# Swapping side chains in an antibody against a bacterial glutathione S-transferase

The starting design is an antibody Fv with no reliably predicted position on its target, a bacterial glutathione S-transferase (possibly just one domain of it). All structures and outcomes here are computed rather than measured, with each design judged at its predicted interface.

Target: MAPASDTTLRIEDAVNDLCPWSGKPIVPEALTLYNGAVVGFCDAACRDKFARAVASFEDALRARRVANAGLHQ

Starting design: VH: QVQLKESGPGLVQPSQTLSLTCTVSGFSLTSRRVNWVRQATGRGLEWMGGVFRGGFTGYNSALKSRLTITRDTSKSQVFLKMHSLQSEDTATYYCARLDRRKSRHGQAMEAWGQGTTVTVSS VL: DIQMTQSPASLSASLGETVTIECRASEDIDKYLAWYQQKPGKSPQLLIYNAKHLETGVPSRFSGSGSGTQYSLKINSLQSEDVASYFCQHGYSIPWTFGGGTKLELK

In silico complex, binder last:
Amino acid sequence: MAPASDTTLRIEDAVNDLCPWSGKPIVPEALTLYNGAVVGFCDAACRDKFARAVASFEDALRARRVANAGLHQ
Amino acid sequence: QVQLKESGPGLVQPSQTLSLTCTVSGFSLTSRRVNWVRQATGRGLEWMGGVFRGGFTGYNSALKSRLTITRDTSKSQVFLKMHSLQSEDTATYYCARLDRRKSRHGQAMEAWGQGTTVTVSS
Amino acid sequence: DIQMTQSPASLSASLGETVTIECRASEDIDKYLAWYQQKPGKSPQLLIYNAKHLETGVPSRFSGSGSGTQYSLKINSLQSEDVASYFCQHGYSIPWTFGGGTKLELK
Repeated sequence: MAPASDTTLRIEDAVNDLCPWSGKPIVPEALTLYNGAVVGFCDAACRDKFARAVASFEDALRARRVANAGLHQ
Repeated sequence: QVQLKESGPGLVQPSQTLSLTCTVSGFSLTSRRVNWVRQATGRGLEWMGGVFRGGFTGYNSALKSRLTITRDTSKSQVFLKMHSLQSEDTATYYCARLDRRKSRHGQAMEAWGQGTTVTVSS
Repeated sequence: DIQMTQSPASLSASLGETVTIECRASEDIDKYLAWYQQKPGKSPQLLIYNAKHLETGVPSRFSGSGSGTQYSLKINSLQSEDVASYFCQHGYSIPWTFGGGTKLELK
């Protein structure tokens, strides 16, 4: 896969102005994708905290779907 | 032409709710952010709050418990509602548009309305 | 909340003089600092954003400087139209706050 630098996220495309954790302005160094949209944070730590939370919830949803599929024959 | 215009009652009774409207033209509220600032006669400016992109709402800590700011993008209007008014709420109320950019630039209020004076009579 | 302390509260100067207005933040605001001018009877107008960048249309005799907690607005060669109140404002974190203002008058 191409390096992440080939798909550089732009702060202009971010859906939010302020970091949801700190209330500080977002910065171009702390962007990521969520549901296909660019989202931003005040620093890399807040971005990574968000990414870990999303991954945890996605894992939980995946496990719930597997459990429900097991109830259907 | 960018314009912001505040409107609402000039005189309000204590304990009542203030409702102000900021009507904008020359830009879209879907892409630009508008905040409220007030100024008592002969005193400093006080940031009140605003609606930011992503639905985030920020408020002055001292006003948060009685202040609500909303918008209707289809009508090009931003609203301020503040209940439990007291005499110290007498001020000129401004709406102001933030810089389009984000980060350090986007927190500056680059265009201001003319203001509307609200007097809370005792 | 971050407090902005502005000094002096009032200032009297002659035409052609250079004046400096100071603004101190209670914590590091990393140049998230704007300056506003408010002429008597008028709405505030943005002069400087990002601590040192002039807004379009602002005369070059205005300049901003500073970093961390200490910032300054400088007016070179004071003109009569510079009679106004000046305010600093941080945009580092919610809630945003203004300095108390500096009223500039001519001698």

Residues are numbered sequentially along each chain. Antibody residues are marked VH or VL, and unmarked ones belong to the target. Each trial starts from the running best and is compared with it.

## CDR-H1, CDR-H2 and CDR-L3

Q: Trial 1 is VH R33Y + VH F56W, in CDR-H1 and CDR-H2. Neither old residue has contacts that can be trusted. What do these aromatic swaps do?

A: The pair is predicted to weaken binding. The pose stays uncertain, so contacts cannot say why.

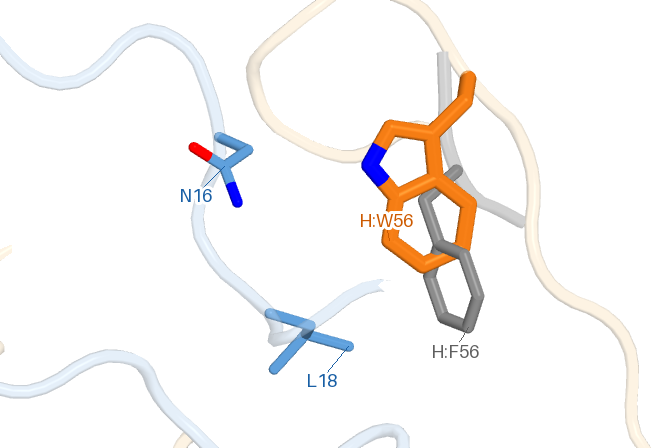
VH F56W is shown near target N16 and L18, with the old side chain gray, the new one orange and target residues blue. Only one of the repeated predictions is pictured each time, with dashes for its possible hydrogen bonds; only those that persist from model to model count as bonds in the text.

Q: Trial 2, VL Y92H + VL I94V, shrinks two CDR-L3 residues whose partners are also unknown. How does it fare?

A: Predicted affinity falls. The antibody still has no settled position, and the two effects cannot be separated.

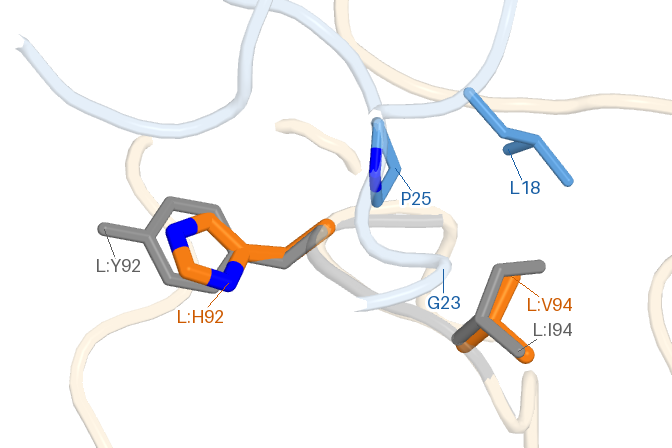
VL Y92H + VL I94V appears with target L18, G23 and P25, the old binder laid onto the new pose.

Q: Trial 3 makes VH R33H alone, putting a mostly neutral ring in place of an arginine with no assigned partner. What follows?

A: Binding is predicted to weaken, again without a dependable pose to explain it.

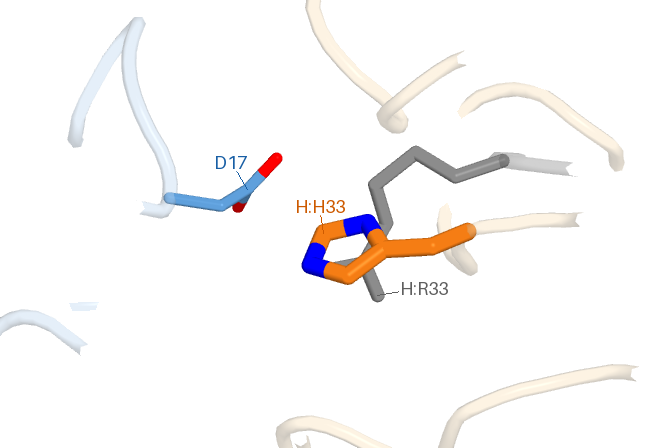
VH R33H is shown beside target D17.

Q: Trial 4, VL Y92E + VL I94P, brings an acid and a rigid proline into the still unplaced CDR-L3. What is the effect?

A: Predicted affinity falls, and the docking remains too uncertain to interpret.

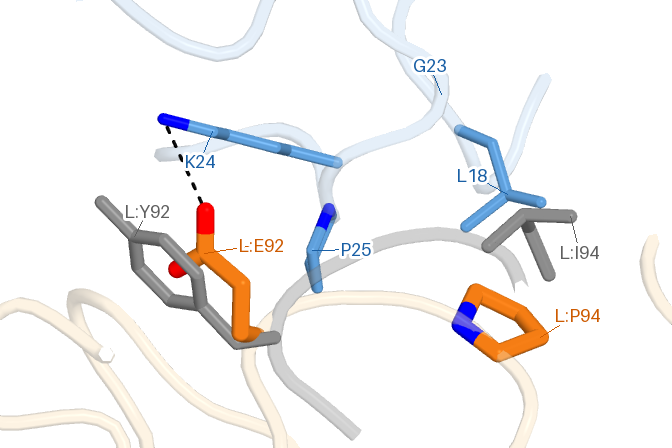
VL Y92E + VL I94P appears with target L18, G23, K24 and P25.

Q: Trial 5, VH R33G, removes the CDR-H1 arginine's side chain altogether. What happens?

A: The swap is predicted to strengthen binding and enters the running best. A credible pose emerges, with VH G33 just grazing D17. Since histidine did not help here, nor tyrosine in its pair, the likely benefit is making room for the target.

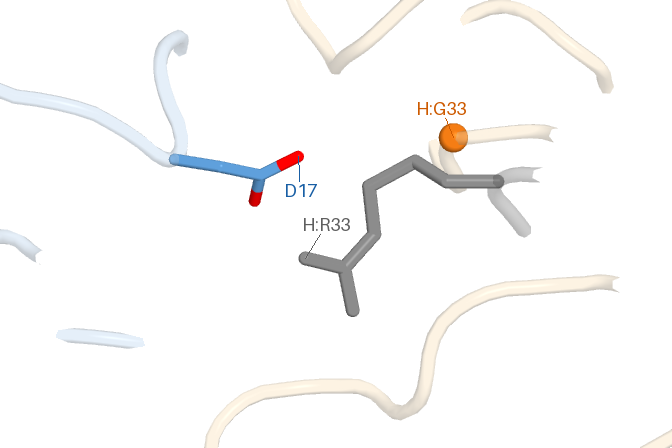
VH R33G is shown beside target D17.

## CDR-H3

Q: Trial 6 is VH S103P, at a serine that only brushes I11 in a target helix. How does proline do?

A: Predicted affinity falls, and the pose becomes uncertain again. Proline may restrict the loop to an unsuitable shape.

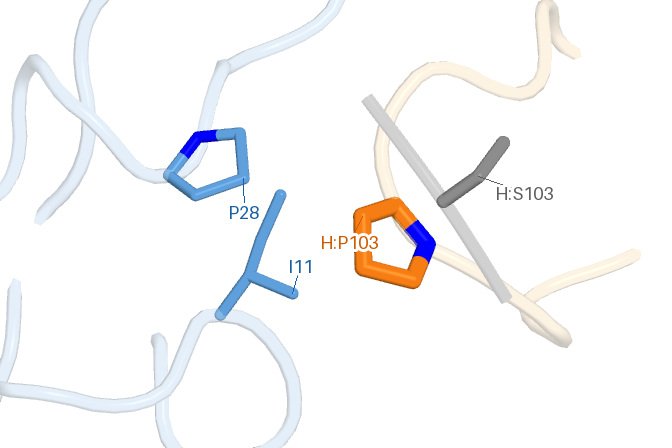
VH S103P appears with target I11 and P28.

Q: Trial 7, VH Q107L, replaces a glutamine in faint contact with D17. What does a nonpolar side chain do here?

A: Predicted affinity rises, and the swap is carried forward. The leucine rests against D17 and L18, probably burying nonpolar surface better than the amide could.

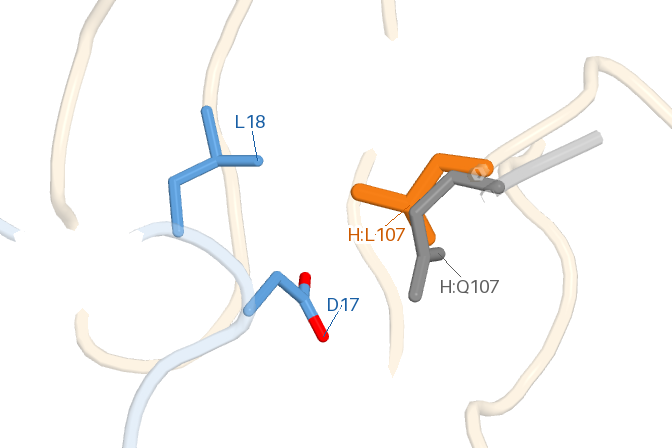
VH Q107L is shown with target D17 and L18.

Q: Trial 8 is VH H105R. The histidine skims P25, so what comes of a longer, charged residue?

A: It is predicted to weaken binding. The arginine finds no lasting partner, while neighbouring VH R104 loses its packing against V27 and its salt bridge to E29. Another positive charge may unsettle this already basic loop.

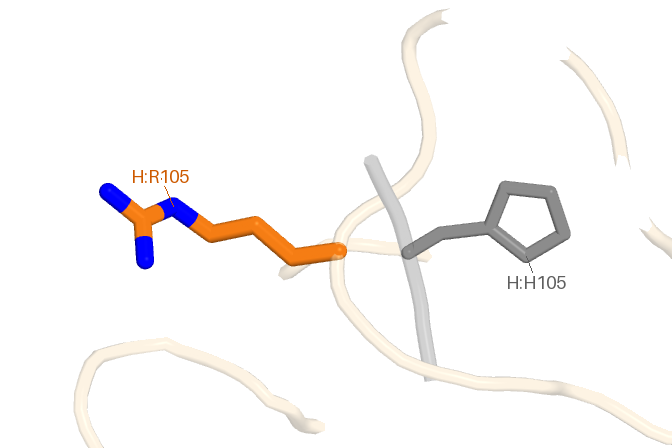
VH H105R is shown with no target residue near enough to draw.

Q: Trial 9, VH R100I, replaces an arginine that hardly reaches E12. Does predicted affinity move?

A: It stays about level, and the swap is not kept. The isoleucine lies against E12 and VH R53 gains contact with N16, but VL I94 loses a backbone hydrogen bond to G23. These changes may cancel.

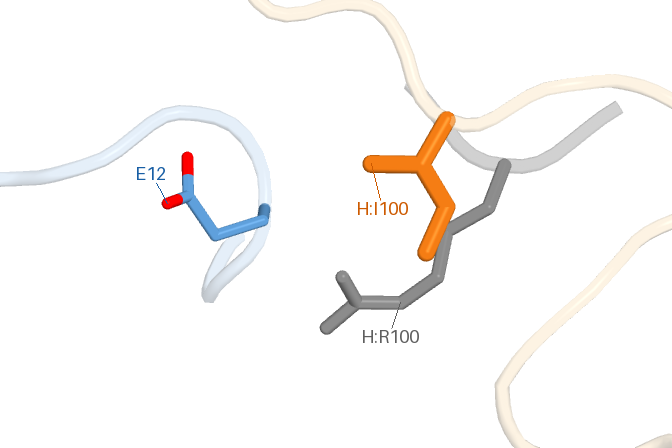
VH R100I appears beside target E12.

## The loops around target D17 and K24

Q: Trial 10 is VH R53I + VL I94M. The CDR-H2 arginine hydrogen-bonds to the backbones of E12 and A14, and holds D17 through packing, a salt bridge and a bond from its own backbone. VL I94 touches L18 and shares a backbone bond with G23. What is the result?

A: Predicted binding is little changed, so the running best stands. VH I53 packs against V15 and D17 and keeps its backbone bond, while VL M94 retains only L18. VH R101 loses a bond to I26, and VH L107 leaves D17. However, VH R100 now forms a salt bridge with D17 and bonds to the backbones of I11 and A14, perhaps standing in for the missing arginine.

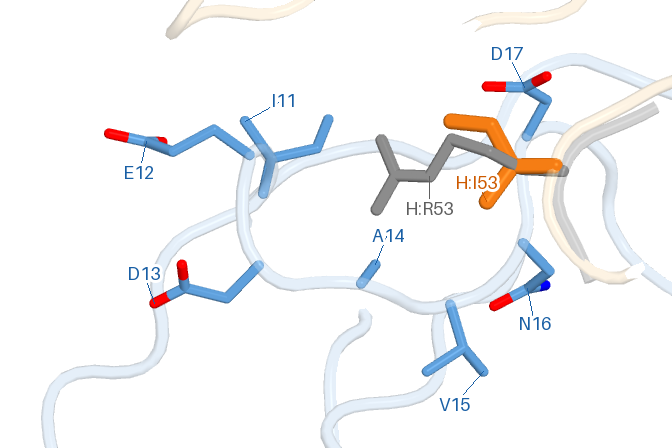
VH R53I is shown along target I11 through D17.

Q: Trial 11, VL Y92F, takes the hydroxyl from a tyrosine that both leans on K24 and hydrogen-bonds to it. How much does that matter?

A: Predicted affinity holds steady, and tyrosine stays. The bond goes but the packing remains, suggesting that the ring is the more useful part.

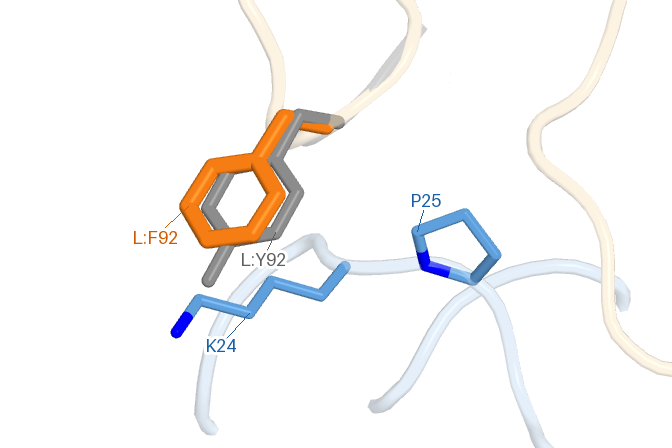
VL Y92F appears with target K24 and P25.

Q: Trial 12, VL I94L, moves a branch in the residue that meets L18 and G23. What changes?

A: Predicted binding is about the same, and the swap is left behind. Leucine keeps both contacts, as its similar size and chemistry would suggest.

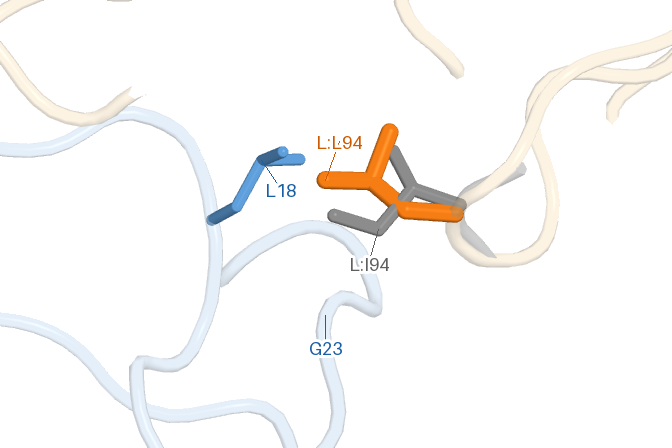
VL I94L is shown with target L18 and G23.

Q: Trial 13 is VH F52M + VH R104N. The CDR-H2 phenylalanine covers D17 and L18, while the CDR-H3 arginine lies on V27 and pairs with E29. How do the replacements do?

A: Together they are predicted to weaken binding. Methionine keeps both partners, but asparagine gives up V27 and E29 and merely brushes I11. VH L107 also loses D17, and VL I94 its G23 bond. The missing salt bridge is a plausible cause, though neither swap is tested alone.

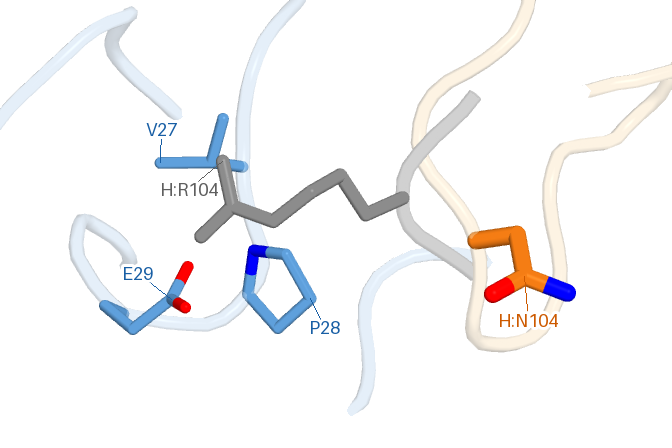
VH R104N appears with target V27, P28 and E29.

Q: Trial 14, VL I94Y, puts an aromatic ring where isoleucine contacts L18 and G23. What happens?

A: Predicted affinity falls sharply. Tyrosine still touches L18, and VH R53 gains N16, but the G23 bond goes, as do VL Y92's bond to K24 and VH L107's contact with D17. The ring is probably too bulky and shifts its neighbours.

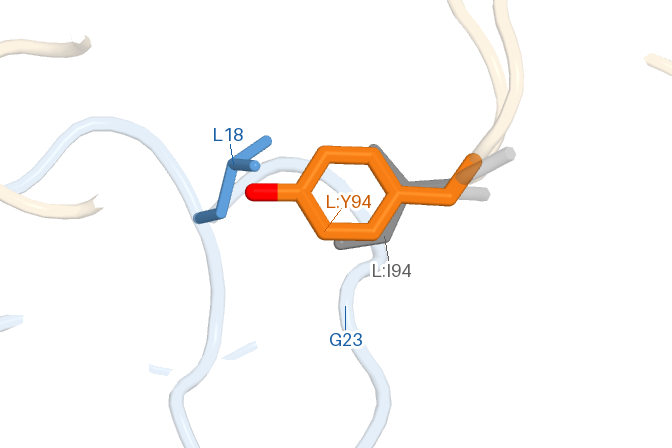
VL I94Y is shown with target L18 and G23.

## CDR-H2 and the target stretch from E12 to D17

Q: Trial 15, VH R53K, keeps the positive charge at the position that engages E12, A14 and D17. How does lysine compare?

A: Predicted affinity is roughly unchanged, and arginine stays. Lysine loses the D17 salt bridge but keeps the hydrogen bonds, and new packing against V15 and N16 may compensate.

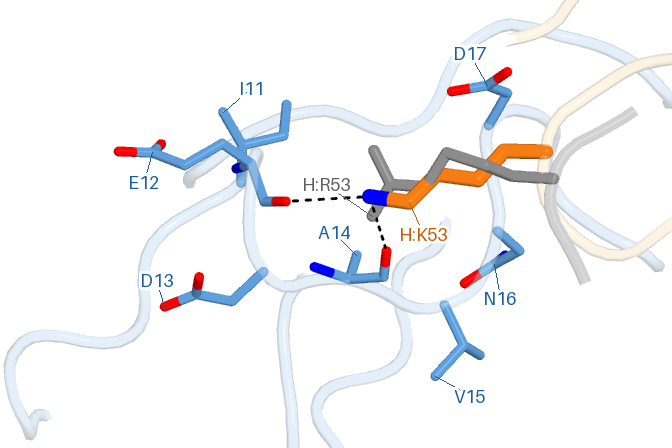
VH R53K is shown along target I11 through D17.

Q: Trial 16 is VH G54P + VH H105G. The CDR-H2 glycine shares a backbone hydrogen bond with V15, and the CDR-H3 histidine skims P25. What does the pair do?

A: It is predicted to strengthen binding greatly, and both swaps join the running best. Proline trades the V15 bond for packing against N16, while VH G105 still skims P25. VH R53 gains a backbone-to-backbone bond with D17, and VH R101 settles against I11. Lost are VH R53's bond to E12, VH F56's contact with N16 and VL I94's bond to G23. Proline may stiffen one loop while glycine relaxes the other, but neither can be credited alone.

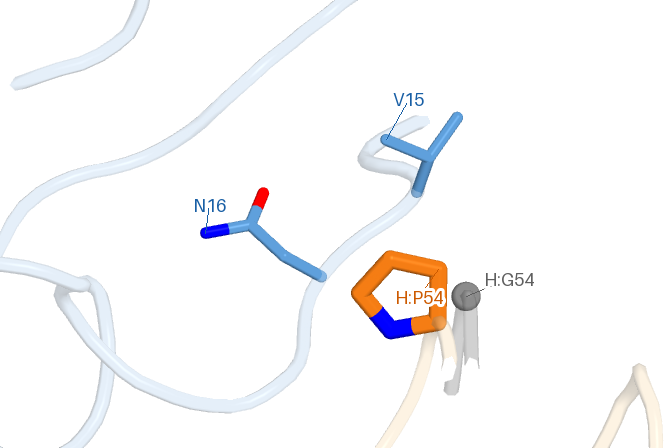
VH G54P appears with target V15 and N16.

Q: Trial 17, VH R53E, reverses the charge of an arginine that now bonds to A14, touches V15 and holds D17 through packing, backbone bonds and a salt bridge. What follows?

A: Predicted affinity falls steeply. Glutamate keeps the backbone bonds and packing at D17 but loses the salt bridge, A14 and V15, and VH R101 leaves I11. Since neutral isoleucine was tolerated in an earlier pair, repulsion from D17 is a likely factor.

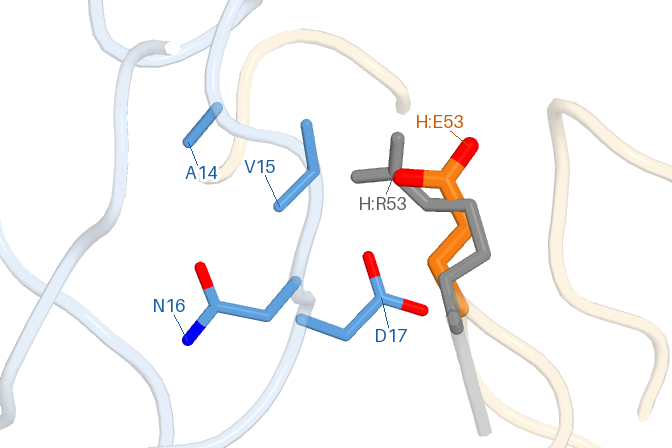
VH R53E is shown with target A14 through D17.

Q: Trial 18 repeats VH R53K, with the arginine engaging A14, V15 and D17 next to VH P54. How does lysine compare in this setting?

A: This time it is predicted to weaken binding. Lysine keeps all the arginine's contacts except the salt bridge, and VH R101 loses I11. Unlike in trial 15, it adds no packing, which may leave the loss uncompensated.

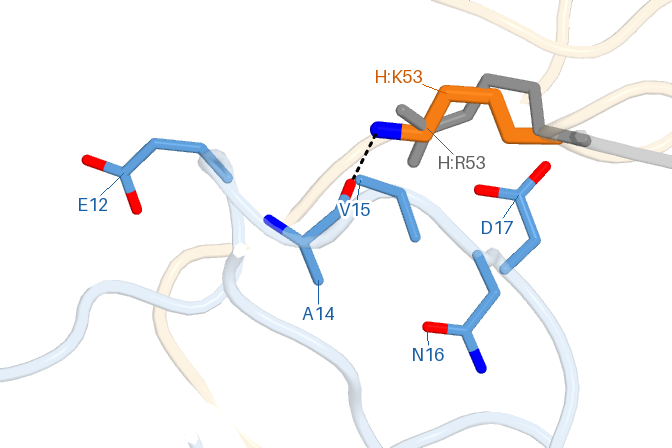
VH R53K appears with target E12 and A14 through D17.

## The whole interface

The best design overall carries VH R33G + VH G54P + VH H105G + VH Q107L. Its predicted binding is far stronger than the starting design's, and its interface is modelled with confidence.

Final design: VH: QVQLKESGPGLVQPSQTLSLTCTVSGFSLTSRGVNWVRQATGRGLEWMGGVFRPGFTGYNSALKSRLTITRDTSKSQVFLKMHSLQSEDTATYYCARLDRRKSRGGLAMEAWGQGTTVTVSS VL: DIQMTQSPASLSASLGETVTIECRASEDIDKYLAWYQQKPGKSPQLLIYNAKHLETGVPSRFSGSGSGTQYSLKINSLQSEDVASYFCQHGYSIPWTFGGGTKLELK

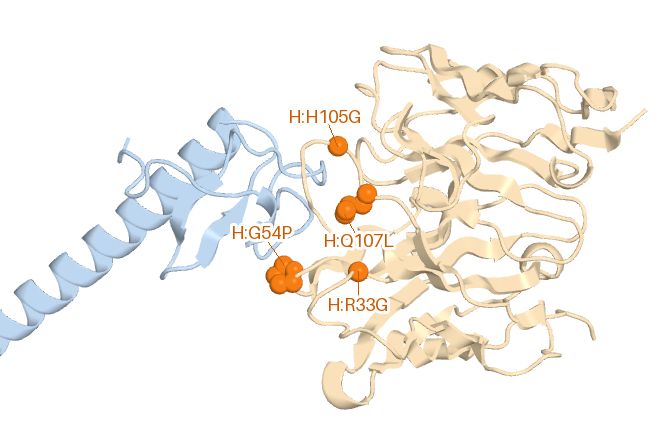
The final complex shows the target in pale blue and the binder in pale orange, with side chains that differ from the start as orange spheres.

The predictions favor an interface centred on target D17 and L18. Arginine at VH 53 pairs with the acid, while VH F52, VH L107 and VL I94 supply nonpolar packing. Glycine is preferred at VH 33, and proline at VH 54 together with glycine at VH 105.

Around that centre, VH R101 meets I11, and VH R104 reaches V27 and E29. VL Y32 covers P25, and K24 lies against VL S93 and a ring at VL 92, where tyrosine or phenylalanine serves. VL 94 suits a medium aliphatic side chain such as isoleucine or leucine.

The predictions argue most strongly against an acid at VH 53 and a bulky ring at VL 94. They also disfavor histidine at VH 33, proline at VH 103, arginine at VH 105 and, in the final setting, even lysine at VH 53.